The starting design is a 70-residue helical minibinder that lays its second and third helices against a mostly helical patch of PhoB, the bacterial phosphate regulon transcriptional regulatory protein. All structures and binding outcomes here are computed, and none is measured.

Target sequence: MLKKVFICEDEPAIAKLIKLRLNADGFKDITIFDNGEKLCEHIKGEKPDLLLLDVMIPGIDGMTILKTLKGDDSSKHVKVIMLTALSKEADIVKCLDMGADDYITKPFSPAELSSRVKKILR

Starting design: MSEERKERFLRAIEEADDAEEFLAIFMQLLEFLRQSKDPEDKRELERLMDELERRYERLEREEERRERRR

Predicted starting complex, target first:
């Protein structure tokens, strides 16, 4: 089954790594956003099955986007994996409390990314 | 970065033919990018990453065309 994945990450090398790893896993419907405002505008008309969302992005930040998506009946079904440079328990708890389906701390291995995405998208 | 190393990366990119090979090369480039302190080396590494991506996308388009014709 073809799954739709959005990636919101402003570091080009990281976005390319994620896309390449997911392409190798067979996920071909991938859209990359380098700005939270662009993501939010696009997602009004098109919902993904999974959003990989960096906490620290320009425009509307990742935590605000997470809260908005999970608080709206039209988008709360979207699976969200947060990408975060912070690994402290408080940051992780905050993501989960706001409705994130999982999180990945940066730096991450391609294998870690692959495993978590496959698990969420079965 | 040395010209010899740059040529090794370009050859590896040209010879790669599946996603795991491209991913392995990309990880090496990313590791060097993160360790680099020289802006010129960073730009060279980013150009190699762009070349790798262009070649991978070209091979993916070729594979999709072959599968449609089956």
């Amino acid at each position: 089954m073809l799954k739709k994945v959005f990636i919101c990450e402003d570091e080009p090398a990281i976005a390319k790594l994620i896309k390449l790893r997911l392409n190798a896993d067979g996920f071909k419907d991938i859209t990359i956003f380098d700005n939270g405002e662009k993501l939010c505008e696009h997602i009004k008309g098109e919902k993904p099955d999974l959003l990989l969302l960096d906490v620290m992005i320009p425009g509307i930040d990742g935590m605000t986007i997470l809260k908005t998506l999970k608080g709206d009946d039209s988008s709360k079904h979207v699976k969200v994996i947060m990408l975060t440079a912070l690994s402290k328990e408080a940051d992780i708890v905050k993501c989960l409390d706001m409705g994130a389906d999982d999180y990945i701390t940066k730096p991450f291995s391609p294998a870690e990314l692959s495993s978590r995405v496959k698990k969420i998208l079965r | 970065m040395s010209e010899e190393r740059k040529e090794r990366f370009l050859r590896a990119i040209e010879e790669a033919d599946d996603a795991e090979e491209f991913l392995a090369i990309f990880m090496q480039l990313l590791e060097f990018l993160r360790q680099s302190k020289d802006p010129e080396d960073k730009r060279e590494l980013e150009r190699l990453m762009d070349e790798l991506e262009r070649r991978y996308e070209r091979l993916e388009r070729e594979e999709e065309r072959r599968e449609r014709r089956r």

On binder helix 2, Phe26 sits among target Ala13, Lys16, Leu17 and Leu20, while Ala19, Leu23 and Met27 extend the nonpolar face. On helix 3, Tyr56 rests against target Leu20 and Asn23. Salt bridges join binder Glu20 to target Arg21, Asp50 and Glu53 to target Lys16, Glu57 to target Lys19, and Glu60 to target Lys28. All mutations are in the binder.

Trial 1 combines Phe22His and Phe26Tyr, and the model suggests that they leave affinity far lower than before. Phe22 has no stable contact with PhoB, whereas Phe26 covers the patch around target Leu17, and the variant cannot be placed reliably. A hydroxyl may be costly in such nonpolar surroundings, though either mutation could be responsible.

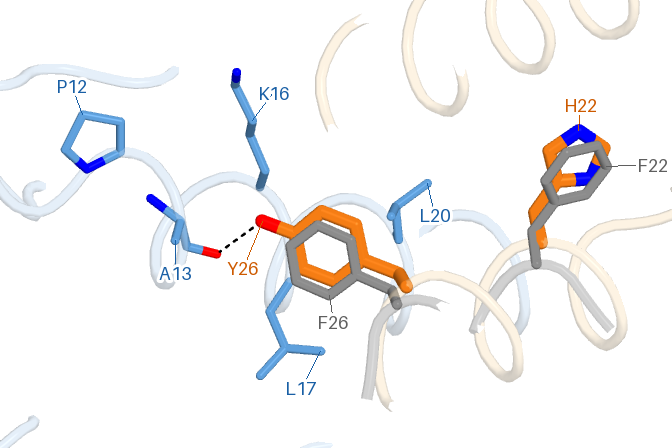
Phe26Tyr and Phe22His near target Pro12, Ala13, Lys16, Leu17 and Leu20, with old side chains gray, new ones orange and target residues blue. In every panel, a dashed line is a polar contact in that particular model; the text goes by what most predictions agree on, which may be fewer bonds.

Trial 2, Phe26Val with Arg34Thr, is a large predicted regression from the starting design. No dependable complex emerges. Arg34, on helix 2, only grazes target Ile14 and Pro107, so the likelier cause is that valine cannot fill the space of the Phe26 ring, although the effects are not separated.

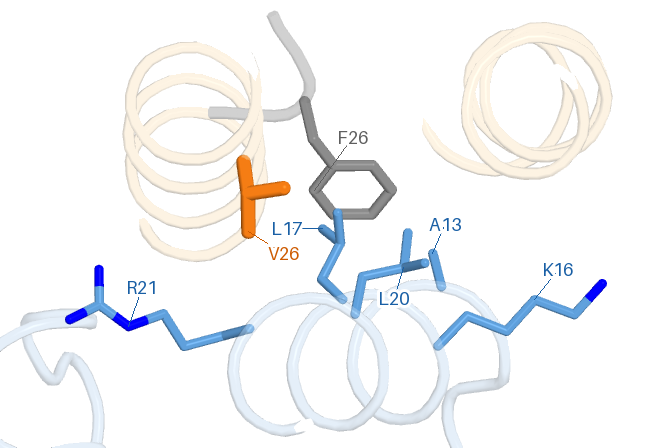
Phe26Val with target Ala13, Lys16, Leu17, Leu20 and Arg21.

With Phe22Arg and Leu52Phe in trial 3, the modelled association seems to deteriorate. Leu52, on helix 3, merely brushes target Leu20, and Phe22 has no steady partner, so direct contacts do not explain why the binder's placement becomes uncertain.

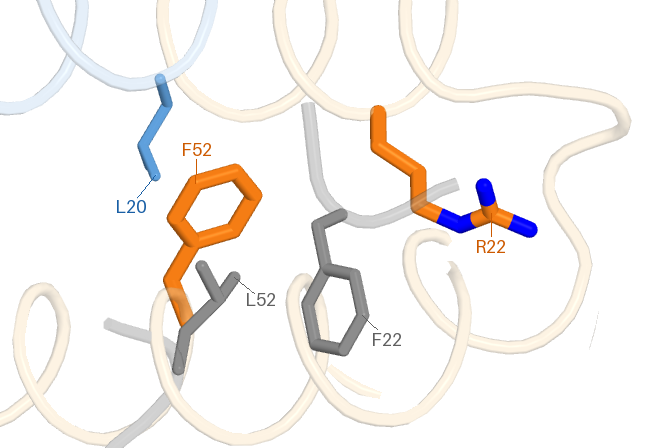
Leu52Phe and Phe22Arg with target Leu20.

In trial 4, the model suggests that Asp50Gly lowers affinity. Glycine removes the carboxylate that pairs with target Lys16, and no clear binding mode remains. The cost may come from the lost charge or from glycine's tendency to loosen a helix.

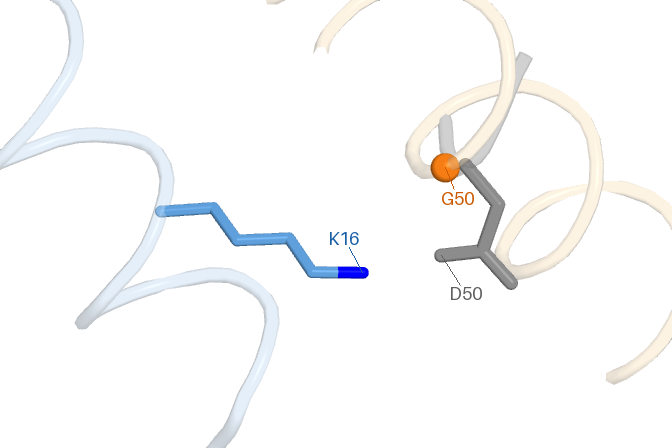
Asp50Gly with target Lys16.

Trial 5, Leu33Val, is computed to be a step back from the starting design. Leu33, on helix 2, just reaches target Ala13. Valine keeps no steady contact, although binder Met49 now settles against that alanine. Valine's shorter reach and weaker preference for helices are both possible causes.

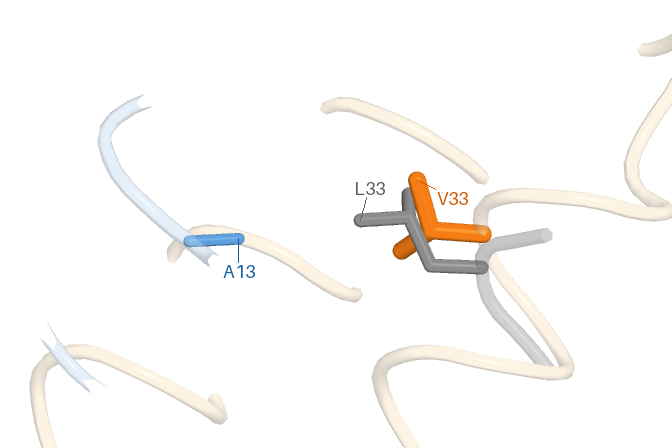
Leu33Val with target Ala13.

With Ala12Met and Glu60Lys in trial 6, the predicted association seems to improve greatly. Position 12, on helix 1, has no lasting target contact before or after. Position 60 gives up its salt bridge to target Lys28 and only skims target Asn23. Elsewhere, binder Leu30 now meets target Ile14, Met49 meets target Ala13, and Tyr56 hydrogen-bonds to target Asn23. The gain may reflect better seating overall, but neither mutation can be credited alone. Both are carried forward in the best design so far.

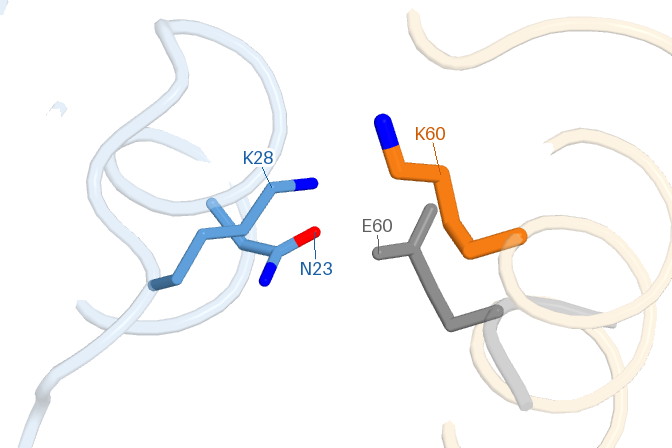
Glu60Lys with target Asn23 and Lys28.

Trial 7 pairs Phe22Arg with Tyr56Arg, and the model suggests that affinity ends up much lower. In the best design so far, Phe22 lightly touches target Leu20, while Tyr56 lies on target Leu20 and Asn23 and hydrogen-bonds to Asn23 and the backbone of target Ala24. The variant has no reliable placement. A flexible, charged arginine plausibly replaces that ring poorly, but Phe22Arg also features in an earlier loss.

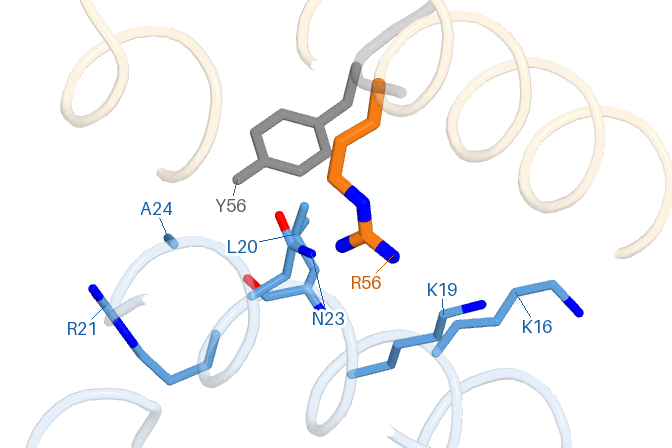
Tyr56Arg laid onto the earlier design's pose, with target Lys16, Lys19, Leu20, Arg21, Asn23 and Ala24.

Trial 8, Glu20Trp with Leu23Asp, is a steep predicted regression from the best design so far. Glu20 pairs with target Arg21, and Leu23 lies against target Leu20 and Arg21. The mutations remove a matched charge and put a new one at a nonpolar contact, and either could explain why the complex is no longer well defined.

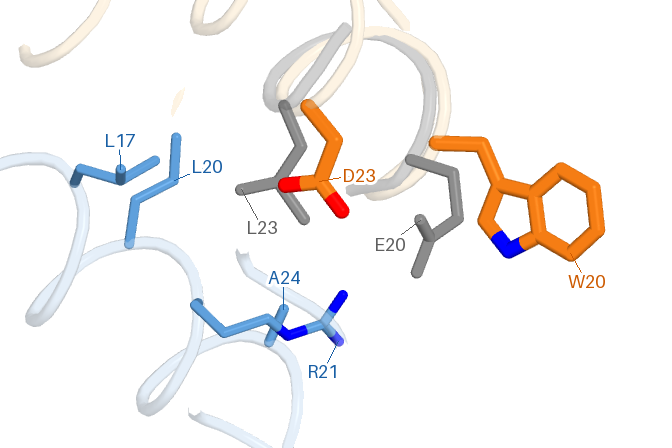
Leu23Asp and Glu20Trp laid onto the earlier design's pose, with target Leu17, Leu20, Arg21 and Ala24.

With Tyr56Phe in trial 9, the computed association seems to hold. Phenylalanine loses the hydrogen bonds but rests on target Leu20, Asn23 and Ala24, which implies that the ring matters more than the hydroxyl. The best design so far keeps Tyr56.

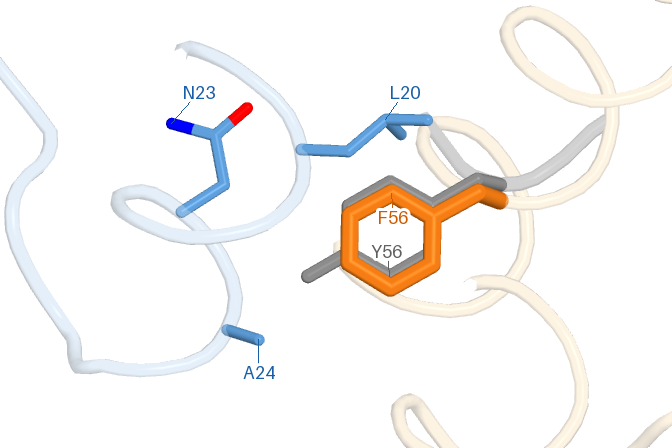
Tyr56Phe with target Leu20, Asn23 and Ala24.

In trial 10, the model suggests that Leu30Lys and Glu64Tyr leave affinity about where it was. Leu30 on helix 2 contacts target Ile14, and Glu64 on helix 3 forms a salt bridge with target Lys28, but neither replacement finds a steady partner. The binder adopts a different pose, which may offset those losses. Neither mutation is kept.

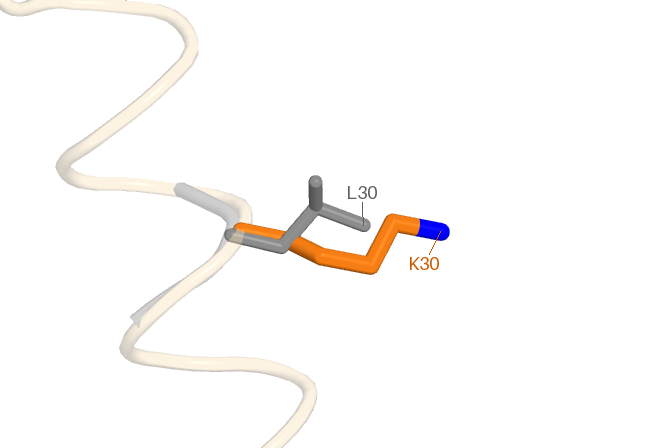
Leu30Lys, with the old binder laid onto the new pose and no target residue close enough to draw.

Trial 11, Tyr56Trp, is predicted to fall far behind the best design so far. Tyrosine fits against target Leu20 and Asn23, whereas tryptophan leaves the binder without a convincing position. Since phenylalanine is tolerated, the site seems to suit a single ring, and the indole is probably too bulky.

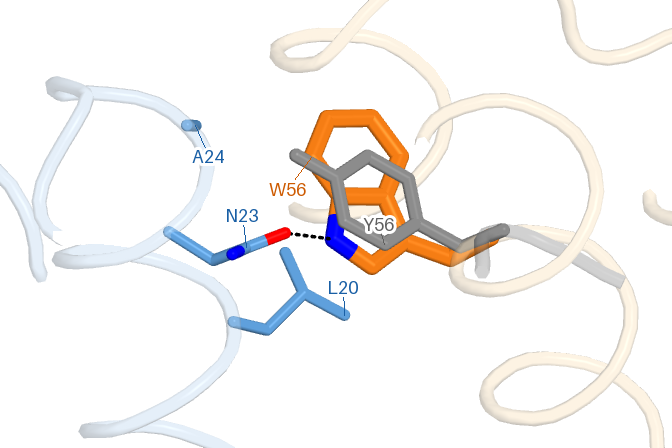
Tyr56Trp with target Leu20, Asn23 and Ala24.

With Glu20Asp and Lys60Gln in trial 12, the modelled association seems to deteriorate sharply. The docking becomes uncertain. Aspartate keeps the charge of Glu20 but may be too short to reach target Arg21. Lys60 has only a glancing contact with target Asn23, yet it belongs to an earlier improvement, so its loss may matter too.

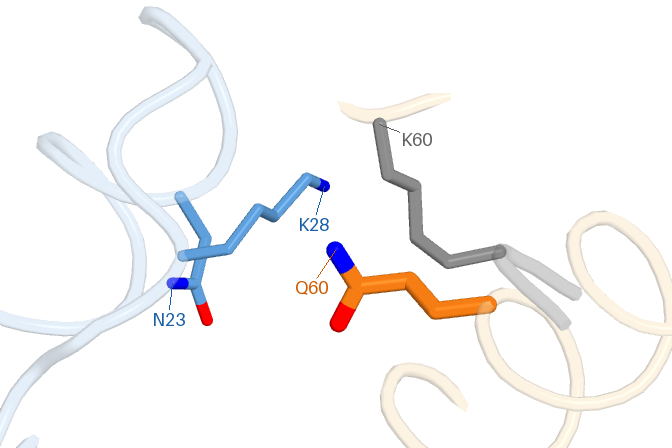
Lys60Gln with target Asn23 and Lys28.

Trial 13 introduces Ala19Val and Glu53Phe, and the model suggests far lower affinity than before. Ala19 sits against target Ala24 and Glu53 runs alongside target Lys16, but the variant settles into no trustworthy arrangement. Valine may crowd a close contact, or phenylalanine may be a poor substitute for an acid beside lysine.

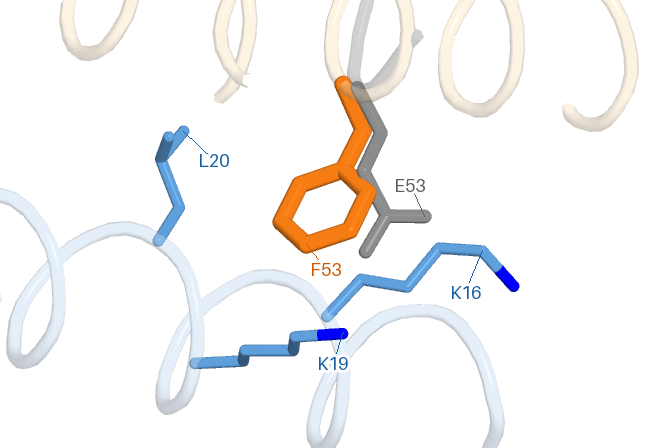
Glu53Phe laid onto the earlier design's pose, with target Lys16, Lys19 and Leu20.

Trial 14, Glu20Gln with Arg34Lys, is a large computed regression from the best design so far. Gln20 trades the salt bridge with target Arg21 for a hydrogen bond and lies against Arg21 and target Pro110. Lys34 exchanges faint contacts with target Ile14 and Pro107 for a salt bridge to target Glu11, and the pose changes. The new contacts apparently fail to compensate, perhaps for the charge lost at position 20.

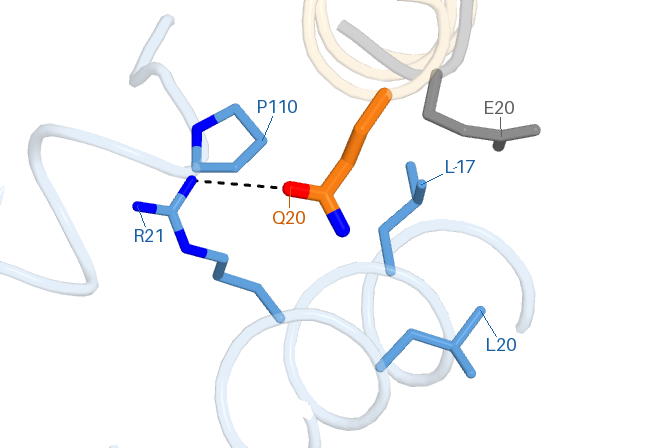
Glu20Gln, with the old binder laid onto the new pose, near target Leu17, Leu20, Arg21 and Pro110.

With Glu46Tyr in trial 15, the predicted association seems to improve. Glu46, on helix 3, has no stable partner, while tyrosine reaches target Pro12 and Ala13. Binder Glu53 also regains its salt bridge to target Lys16. The ring probably helps by covering nonpolar surface that glutamate leaves unused, and Tyr46 joins the best design so far.

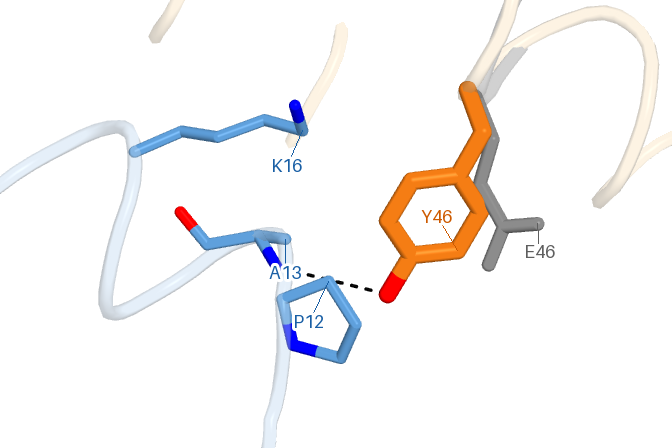
Glu46Tyr with target Pro12, Ala13 and Lys16.

In trial 16, the model suggests that Glu53Asp leaves affinity much lower. Glu53 both lies along target Lys16 and pairs with its charge, and with aspartate the binder cannot be docked with confidence. Because the charge is unchanged, side-chain length appears to matter here.

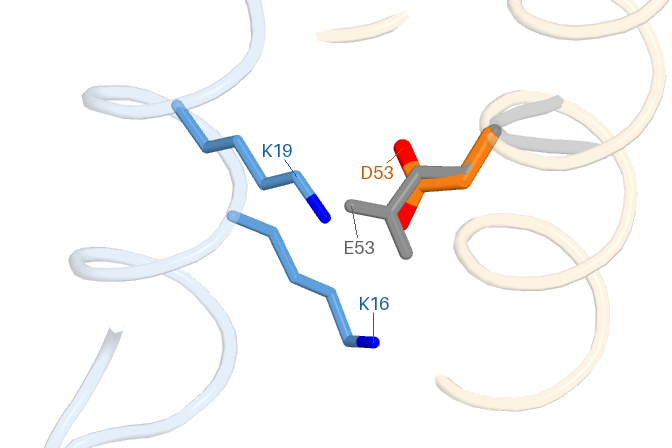
Glu53Asp laid onto the earlier design's pose, with target Lys16 and Lys19.

Trial 17, Leu23Gln, is a major predicted setback relative to the best design so far. Leu23 nestles against target Leu20 and Arg21, and glutamine yields no well-defined complex. A polar amide probably suits these hydrocarbon surfaces poorly, consistent with the earlier variant containing Leu23Asp.

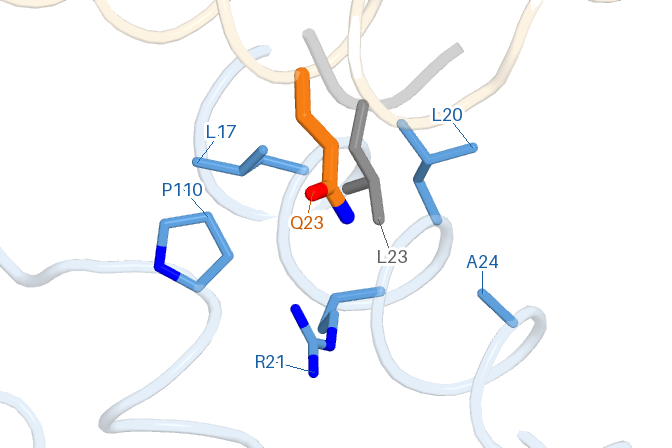
Leu23Gln with target Leu17, Leu20, Arg21, Ala24 and Pro110.

With Leu30Phe and Leu52Met in trial 18, the computed association seems to deteriorate severely. Beforehand, Leu30 only grazes target Ala13 and Leu17, as Leu52 does target Leu20. Afterwards, the binding mode is unresolved. Crowding by the new ring is possible, but such light contacts do not establish a cause.

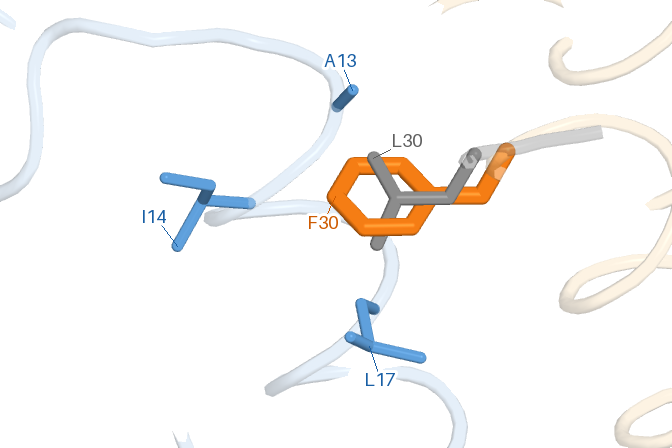
Leu30Phe with target Ala13, Ile14 and Leu17.

Trial 19 combines Arg34Phe and Glu57Tyr, and the model suggests that they leave affinity higher than before. Arg34 only skims target Ile14 and Pro107, whereas Phe34 lies against target Glu11 and Ile14. Glu57 by now scarcely reaches target Lys19, whereas Tyr57 rests on target Asn23. Binder Leu30 closes on target Ala13, Ala19 leaves target Ala24, and Tyr46 swaps its packing against target Pro12 and Ala13 for a hydrogen bond to target Glu11. Rings seem to use these edge positions better than loosely engaged charges, though their separate shares are unknown. Both mutations are kept.

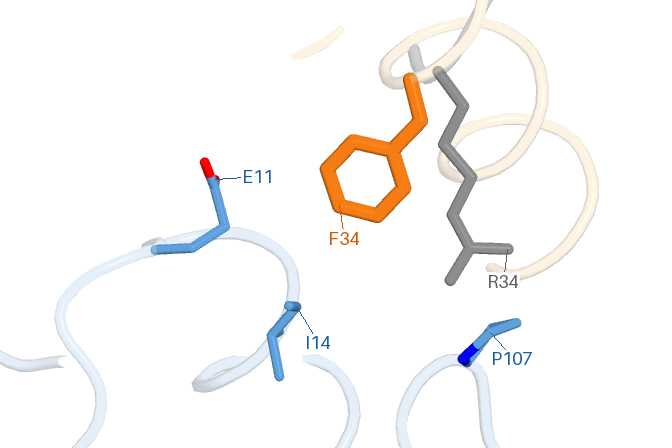
Arg34Phe with target Glu11, Ile14 and Pro107.

The best design overall carries Ala12Met, Arg34Phe, Glu46Tyr, Glu57Tyr and Glu60Lys. It is predicted to bind far better than the starting design, with a confidently modelled interface.

Final design: MSEERKERFLRMIEEADDAEEFLAIFMQLLEFLFQSKDPEDKRELYRLMDELERRYYRLKREEERRERRR

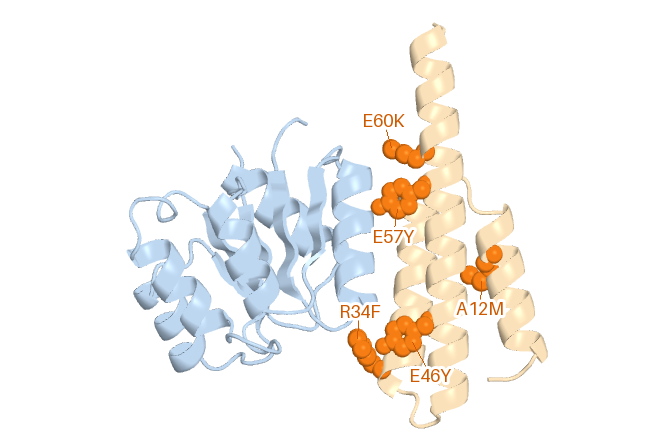
The whole final complex, with PhoB pale blue, the binder pale orange and side chains that differ from the start as orange spheres.

Against PhoB, the predictions favor a nonpolar center over target Ala13, Leu17, Leu20 and Pro110. The binder supplies it with the ring of Phe26 and the aliphatic side chains of Leu23, Met27, Leu30 and Met49. Position 56 does best with a single aromatic ring, tyrosine or phenylalanine, against target Leu20 and Asn23.

Around that center, they favor acids that reach the target's basic residues: binder Glu20 for Arg21, and binder Asp50 and Glu53 for Lys16. Binder Glu64 pairs with target Lys28 but appears more replaceable. Aromatic side chains are favored at the edges, at binder position 46 and, as a pair, at 34 and 57.

The predictions argue against polarity at binder position 23, glycine at 50, valine at 33, a shorter acid at 53 and tryptophan at 56. Replacing Phe26 or Glu20 also looks unfavorable, although that evidence comes only from paired mutations.